Shaping a minibinder against Q8LAR0

The surface this binder covers on the protein Q8LAR0 (its UniProt accession) is a patch of strands and loops near the start of the target sequence. A proline, a tyrosine and a phenylalanine form its hydrophobic centre, with histidines, charged side chains and exposed backbone around the rim. The 92-residue minibinder lays two helices across it. Every structure and effect described here is computed by a prediction model, not measured.

Target sequence: FNDGLLPNGDFELGPRHSDMKGTQVINITAIPNWELSGFVEYIPSGHKQGDMILVVPKGAFAVRLGNEASIKQKISVKKGSYYSITFSAARTCAQDERLNVSVAPHHAVMPIQTVYSSSGWDLYSWAFKAQSDYADIVIHNPGVEEDPACGPLIDGVAMRALFPPRPTNKNILKNGGFEEGPWVLPNISSGVLIPPNSIDDHSPLPGWMVESLKAVKYIDSDHFSVPQGRRAVELVAGKESAVAQVVRTIPGKTYVLSFSVGDASNACAGSMIVEAFAGKDTIKVPYESKGKGGFKRSSLRFVAVSSRTRVMFYSTFYAMRNDDFSSLCGPVIDDVKLLSARRP

Starting binder: SKVTIRIEITVPDPETAEKIAEELKEFIEWLAQLLGLEVEIEVEVRGDTVIVTIKIKGDPEEVEYLVKLLEMWLEELAKKLGGRVEVEVERE

The predicted pose of the binder on its target:
Amino acid sequence: FNDGLLPNGDFELGPRHSDMKGTQVINITAIPNWELSGFVEYIPSGHKQGDMILVVPKGAFAVRLGNEASIKQKISVKKGSYYSITFSAARTCAQDERLNVSVAPHHAVMPIQTVYSSSGWDLYSWAFKAQSDYADIVIHNPGVEEDPACGPLIDGVAMRALFPPRPTNKNILKNGGFEEGPWVLPNISSGVLIPPNSIDDHSPLPGWMVESLKAVKYIDSDHFSVPQGRRAVELVAGKESAVAQVVRTIPGKTYVLSFSVGDASNACAGSMIVEAFAGKDTIKVPYESKGKGGFKRSSLRFVAVSSRTRVMFYSTFYAMRNDDFSSLCGPVIDDVKLLSARRP
Amino acid sequence: SKVTIRIEITVPDPETAEKIAEELKEFIEWLAQLLGLEVEIEVEVRGDTVIVTIKIKGDPEEVEYLVKLLEMWLEELAKKLGGRVEVEVERE
Repeated sequence: FNDGLLPNGDFELGPRHSDMKGTQVINITAIPNWELSGFVEYIPSGHKQGDMILVVPKGAFAVRLGNEASIKQKISVKKGSYYSITFSAARTCAQDERLNVSVAPHHAVMPIQTVYSSSGWDLYSWAFKAQSDYADIVIHNPGVEEDPACGPLIDGVAMRALFPPRPTNKNILKNGGFEEGPWVLPNISSGVLIPPNSIDDHSPLPGWMVESLKAVKYIDSDHFSVPQGRRAVELVAGKESAVAQVVRTIPGKTYVLSFSVGDASNACAGSMIVEAFAGKDTIKVPYESKGKGGFKRSSLRFVAVSSRTRVMFYSTFYAMRNDDFSSLCGPVIDDVKLLSARRP
Repeated sequence: SKVTIRIEITVPDPETAEKIAEELKEFIEWLAQLLGLEVEIEVEVRGDTVIVTIKIKGDPEEVEYLVKLLEMWLEELAKKLGGRVEVEVERE
């Protein structure tokens, strides 16, 4: 397996004309590398679908998953290794739309929302631990609508091997710089949604759990301002936006949690507050964002009371970007370190 | 509206060129039919190079849409095949 787009993951190799009726694909193997089920359409970018016109984010074509439709691909993987799946999706109907991403026996249902970008497309991600030498990747629309063609568009299906972050000298917090995470498509500037999750095995952001009701965004320095390195996390808006990691600590020992708070240079202006937690200890970090980048450093000194300490970053900042007035945005967290304050 | 498109696709080997030529005509015919456009397509294979000449006739907006879609698609296709593409468009 090689990181990046799955074979024909951007659907630029299409069906033969004889396997189609209009845009509907009528042969379950007609799209190279994919096995199809249900009502599936092959859509040129910008082709009118009722009242909808959507430009696909990569290449010239996308796949629309209508009633109970699925696409499946078998990928060689390494048993016991972790992988992230990334894909672009857009809603095409006025109804609630969702996608079920699975590698048996595990799955995640992802609501397709319109509040994260103005293009209509977002990048979604999920992760799994390989239980054999192959993985059957399935993306499925479980919806059933009166119009059988109704359902999300899919494009840009990619996979990346995830590696457990290596311990750095002194820093006991894993992946504090967020440099390990899902595949970021080179020409897509929307960031990658990391969905809420309750266990590490399905987090596409190793070491971190999304503990909020809504996703957070994984952002890259090619398209956004990040405080350090090439990657960061944007705590996008809502009642809650939170990421957390449980670390091993020694009761009675003093630690310092340090981190950067900033903005992604995505026109997310306003008075932001990020709350950082280490167990029951907390600090509120205000950041006055102009939406043009920048960050500040902050820290929280605490004494561990348990062998396990939950570190969390939390934001309730709720605003739309000033440049489109329709995309949720929020503060950026990066360069998280947890160091002992006393010699070992 | 009338547009002539000449496409040259160079790929690493002649076997790939012949596969592409065989499928490209059908695919372009599908797009034209979907958009309600009239097309005349000539395909020639010269070693590792495929030359496609497309004469398109129909609604000006749909013709322009097809031209842009082909430009985007063929660029991506050439990258996947380790080749290159040149597109020349003549508008009448």

On the binder's first helix, F27, W30 and L31 gather around target F61, and W30 also reaches target Y42 and P44. On the second, L69 and W73 cover target A60 and F61, while Y65 hydrogen-bonds to target backbone. Replacements always refer to the binder, and each mutant is compared with the baseline, the best design so far.

Q33E/L34Y is expected to weaken binding. Binder position 33 keeps its hydrogen bond to target H17. Next to it on the first helix, L34 lies against target G22, T23, P44 and H47, whereas tyrosine loses G22 and hydrogen-bonds to target Q49. Binder W30 also leaves target P44, so the larger ring may disturb the fit, although the two replacements are not separated here.

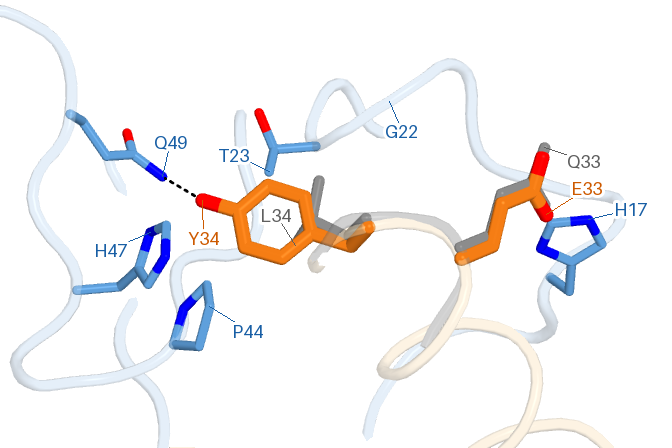
L34Y/Q33E near target H17, G22, T23, P44, H47 and Q49, with old side chains gray, new ones orange and target residues blue. Only one of the repeated predictions is pictured each time, with dashes for its possible hydrogen bonds; the text goes by what most predictions agree on, which may be fewer bonds.

It would seem that E22Y leaves predicted affinity slightly higher. Neither side chain at this first-helix position holds a steady contact with the target, so the contacts do not explain the gain. The mutant becomes the baseline.

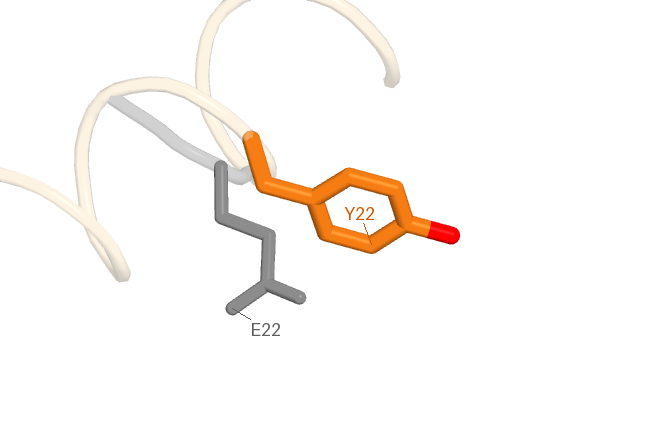
E22Y, with no target residue near enough to be drawn.

Y22E/Q33E/M72W against the baseline: weaker in the prediction. On the second helix, tryptophan covers target G59 and A60 just as methionine does. It adds bulk without finding a new partner, which may be unfavorable, but the accompanying replacements could contribute.

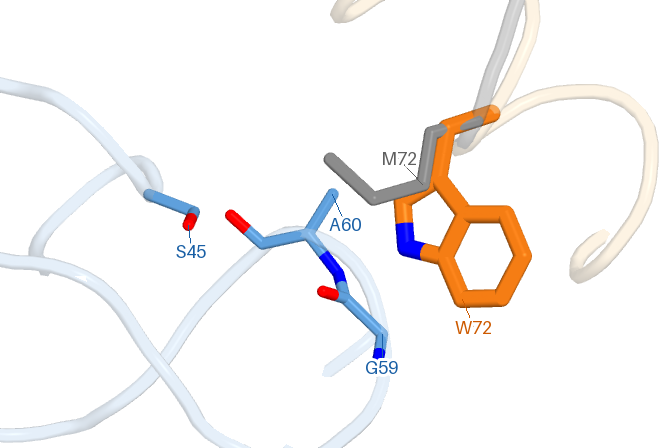
M72W beside target S45, G59 and A60.

From what the model says, Y22E/Q33E/L69M likely diminishes binding. Binder L69 rests on target P44 and A60, and methionine extends to target S45 and F61 as well. Meanwhile binder F27 leaves target Y42, and binder Y65 loses its hydrogen bond to the backbone of target H47. A longer reach at one position may cost fit at others.

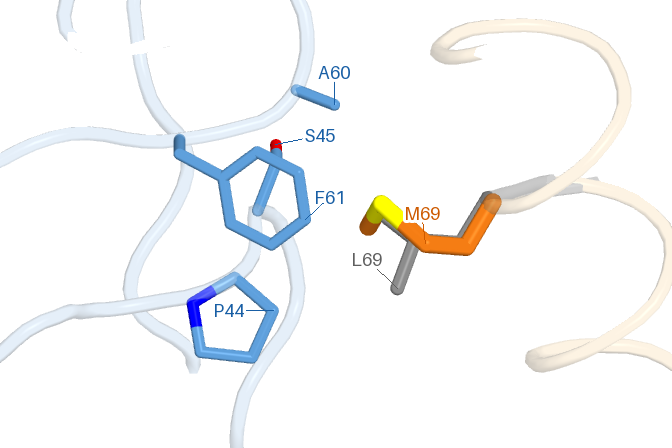
L69M among target P44, S45, A60 and F61.

Q33E alone strengthens predicted binding. Both glutamine and glutamate hydrogen-bond to target H17, but a charged carboxylate plausibly makes the better partner for histidine. This suggests that the earlier mutants containing Q33E suffer from their other replacements. The baseline now carries E22Y/Q33E.

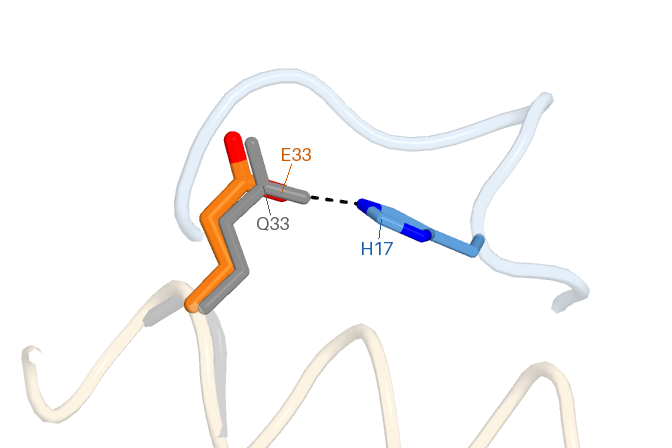
Q33E next to target H17.

K19Y/Y22E is expected to leave binding about as it is. Binder position 19 has no steady target contact with either side chain. The restored E22 forms a salt bridge with target R16, as do binder E23 and E26, yet there is no net gain, perhaps because water competes for exposed charges. The baseline stays.

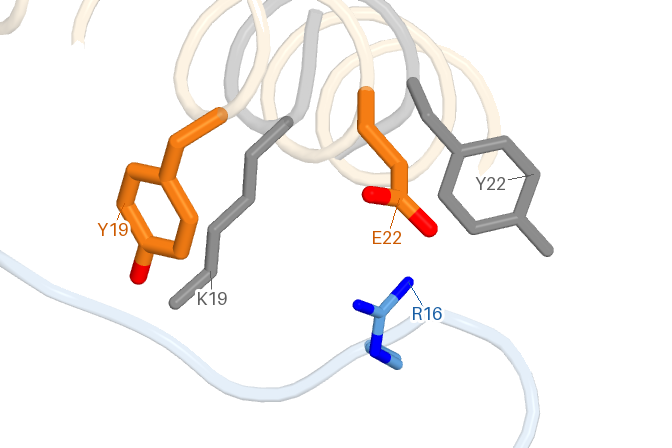
K19Y/Y22E with target R16.

It would seem that Y22E/Y65W leaves computed affinity lower. Binder Y65 sits over target S45 and G46 and hydrogen-bonds to the backbone of target S45 and H47. Tryptophan adds contact with target P44 but loses the bond to H47, while binder E22 only grazes target R16. The tyrosine hydroxyl probably suits this stretch of backbone better than an indole does.

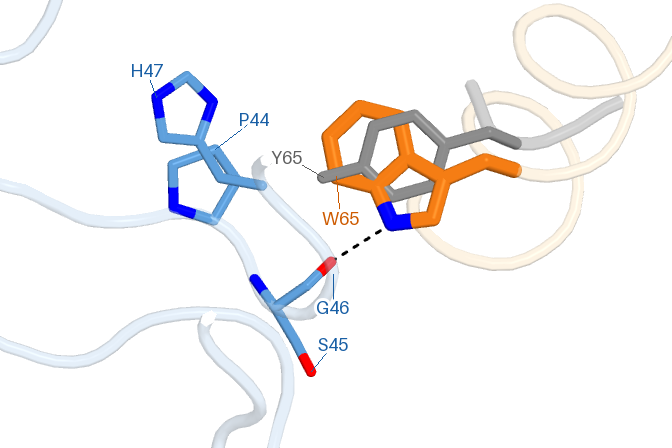
Y65W against target P44, S45, G46 and H47.

Y22E/K79E against the baseline: weaker, as modelled. Neither position contacts the target steadily, before or after. Binder E23 and E26 gain salt bridges to target R16, while binder Y65 loses its bond to the backbone of target H47. Any effect appears indirect, and the contacts do not settle its cause.

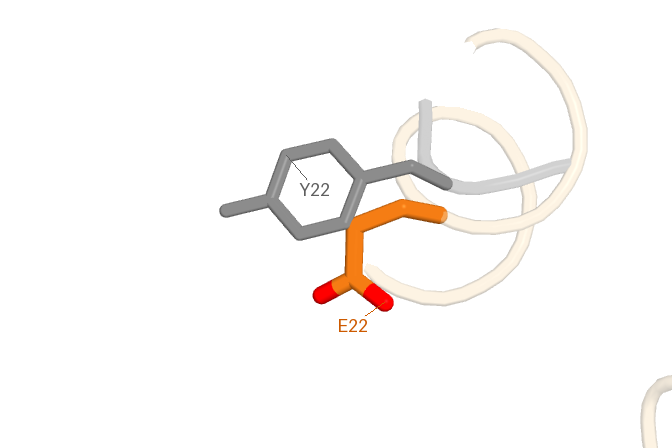
Y22E, with no target residue within drawing distance.

From what the model says, Y22E/E29Y likely has little effect on binding. Glutamate and tyrosine at binder position 29, on the first helix, both merely brush target H17, so the ring finds little to cover. Together with K19Y/Y22E, this suggests that giving up binder Y22 costs little.

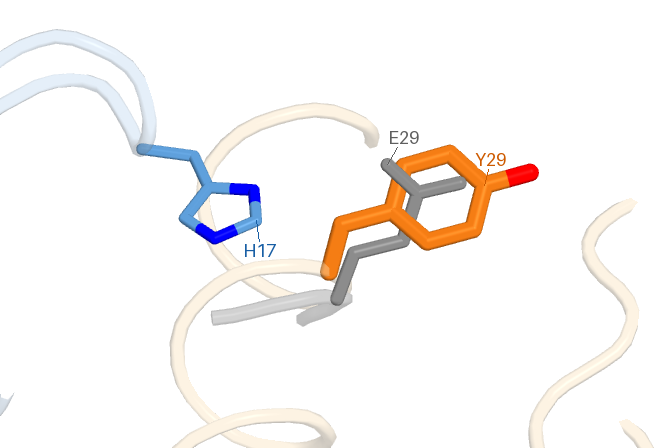
E29Y near target H17.

I20W/Y22E slightly strengthens modelled binding. Isoleucine at this first-helix position has no lasting target contact, whereas tryptophan reaches target L13 in a loop. Binder W30 also regains target F61. Extra hydrophobic burial is a reasonable explanation, though the tryptophan is not tested alone. Both replacements are kept, so the baseline differs from the start by I20W/Q33E.

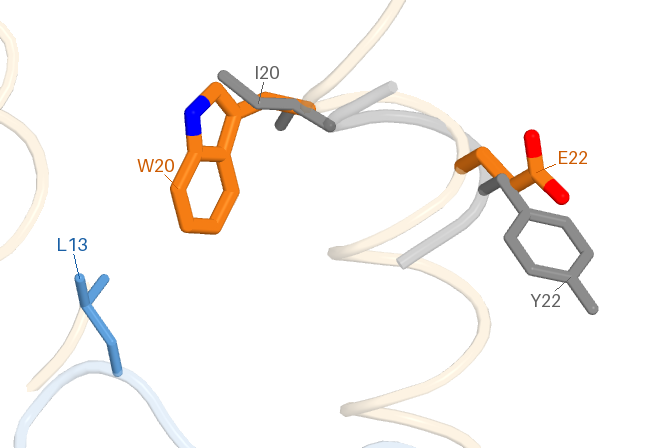
I20W/Y22E with target L13.

W20I/L77F is expected to weaken binding. Contact with target L13 passes from binder position 20 to position 77 on the second helix, where leucine only skims it and phenylalanine lies against it. Binder Y65 also stops resting on target S45. Covering target L13 is apparently not enough in itself.

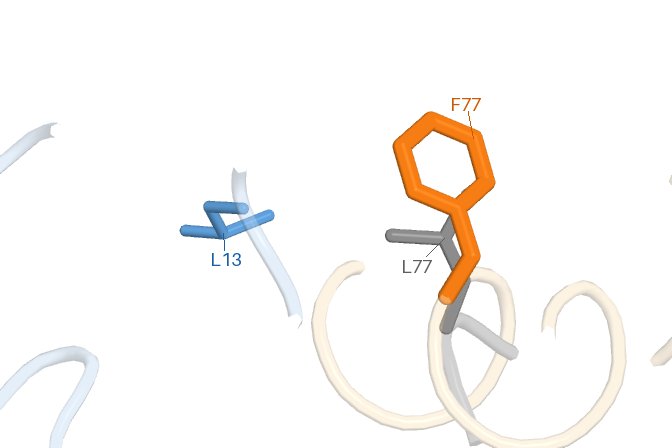
L77F beside target L13.

It would seem that W20I/M72F leaves predicted affinity far lower. The model cannot place this binder with confidence, so there are no new contacts to read. In the baseline, binder M72 lies over target G59 and A60, where the surface is largely backbone. With both tryptophan and phenylalanine appearing in losing mutants, a flexible chain may fit there better than a rigid ring.

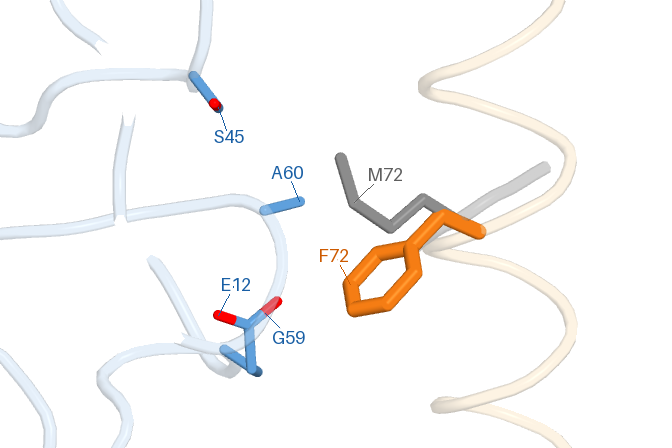
M72F with target E12, S45, G59 and A60.

W20I/L34I against the baseline: predicted to be weaker. Isoleucine at binder position 34 keeps target G22, T23 and P44 but loses target H47. Branching close to the backbone may shorten its reach and suit the helix less well. Contact with target L13 is lost too, and binder W30 leaves target F61 while gaining target T23, so the cause may be shared.

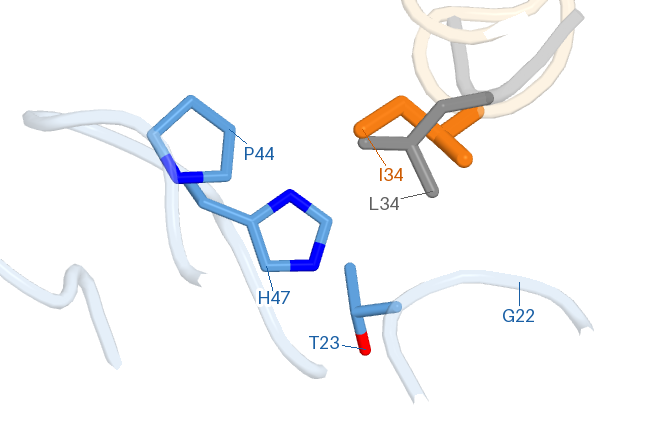
L34I among target G22, T23, P44 and H47.

W20I/L31M strengthens computed binding. Binder L31 touches target P44 and F61, while methionine touches only P44. Elsewhere on the first helix, E22 gains a salt bridge to target R16, E26 bonds to the backbone of target H17, and W30 reaches target T23, although F27 leaves target Y42 and L34 leaves target P44. The flexible methionine may let the helix settle toward the target loop. Since W20I also appears in losing mutants, L31M is the likelier contributor. The baseline becomes L31M/Q33E.

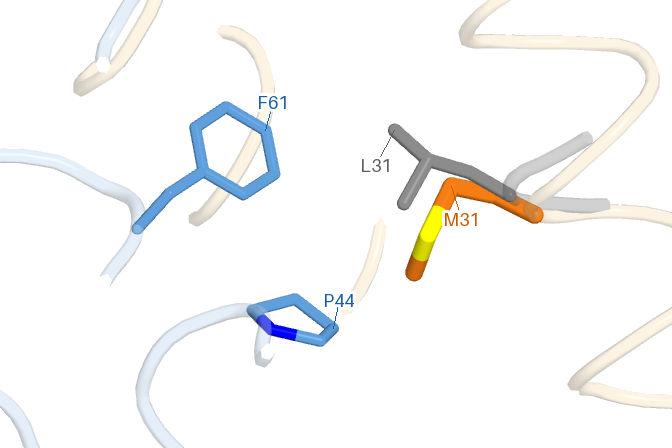
L31M beside target P44 and F61.

M31L/E62F is expected to weaken binding greatly. Leucine regains target F61, but binder E22 loses its salt bridge to target R16, and binder E26 loses its bond to the backbone of target H17. Position 62, on the binder's second helix, makes no steady target contact either way. An exposed phenylalanine might add a penalty, but the contacts do not explain the size of the drop.

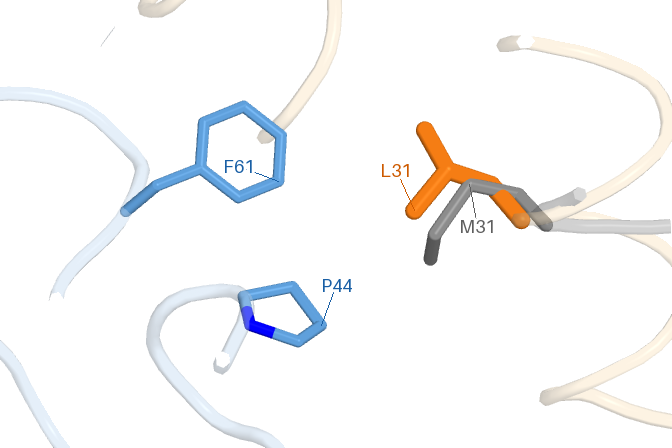
M31L with target P44 and F61.

From what the model says, M31L/V67I/K79E likely diminishes binding. Leucine now only grazes target P44 and F61, and second-helix positions 67 and 79 remain without steady target partners. Binder E22 and E26 both lose their salt bridges to target R16. This again fits a role for methionine in seating the first helix, though K79E also occurs in an earlier losing mutant.

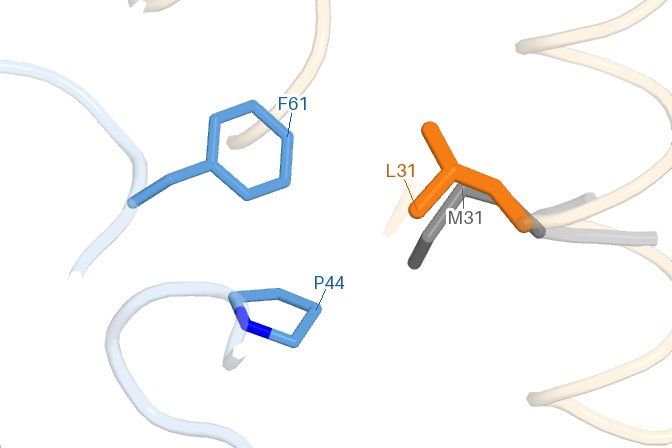
M31L near target P44 and F61.

The best design overall carries just L31M/Q33E. It is predicted to bind far better than the start, and its interface is modelled with confidence.

Final binder: SKVTIRIEITVPDPETAEKIAEELKEFIEWMAELLGLEVEIEVEVRGDTVIVTIKIKGDPEEVEYLVKLLEMWLEELAKKLGGRVEVEVERE

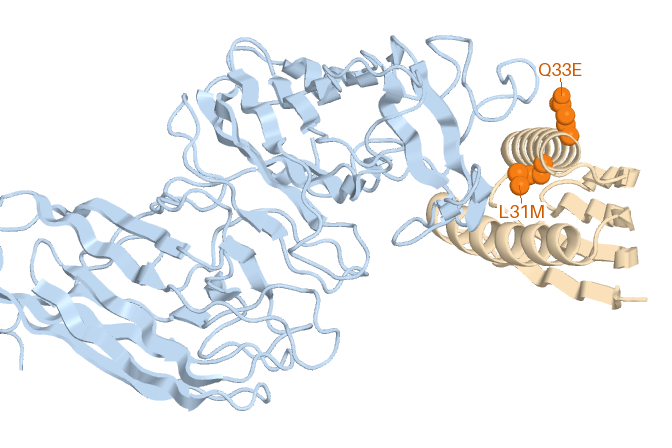
The whole final complex, with the target pale blue, the binder pale orange and the L31M/Q33E side chains as orange spheres.

The predictions favor a hydrophobic centre with well-placed polar partners around it. Binder F27, W30 and W73 cover target F61, and the tryptophans also hydrogen-bond to target backbone. These positions are never varied, so their importance is inferred from contacts alone. Beside them, the favored design has methionine at 31 against target P44, leucines at 34 and 69, methionine at 72 over target G59 and A60, and tyrosine at 65 for the backbone of target S45 and H47. At the rim, the clearest preference is glutamate at binder position 33 facing target H17. Binder E22 and E26 pair with target R16, and binder K80 with target D10, though added salt bridges do not guarantee a gain.

The predictions disfavor mutants with aromatic rings at binder positions 34, 62, 72 or 77, isoleucine at 34, tryptophan at 65, methionine at 69 or glutamate at 79. Each comes with other replacements, so these cautions are tentative. On the whole, this surface appears to reward side chains that adapt to it and preserve its backbone hydrogen bonds more than it rewards added bulk.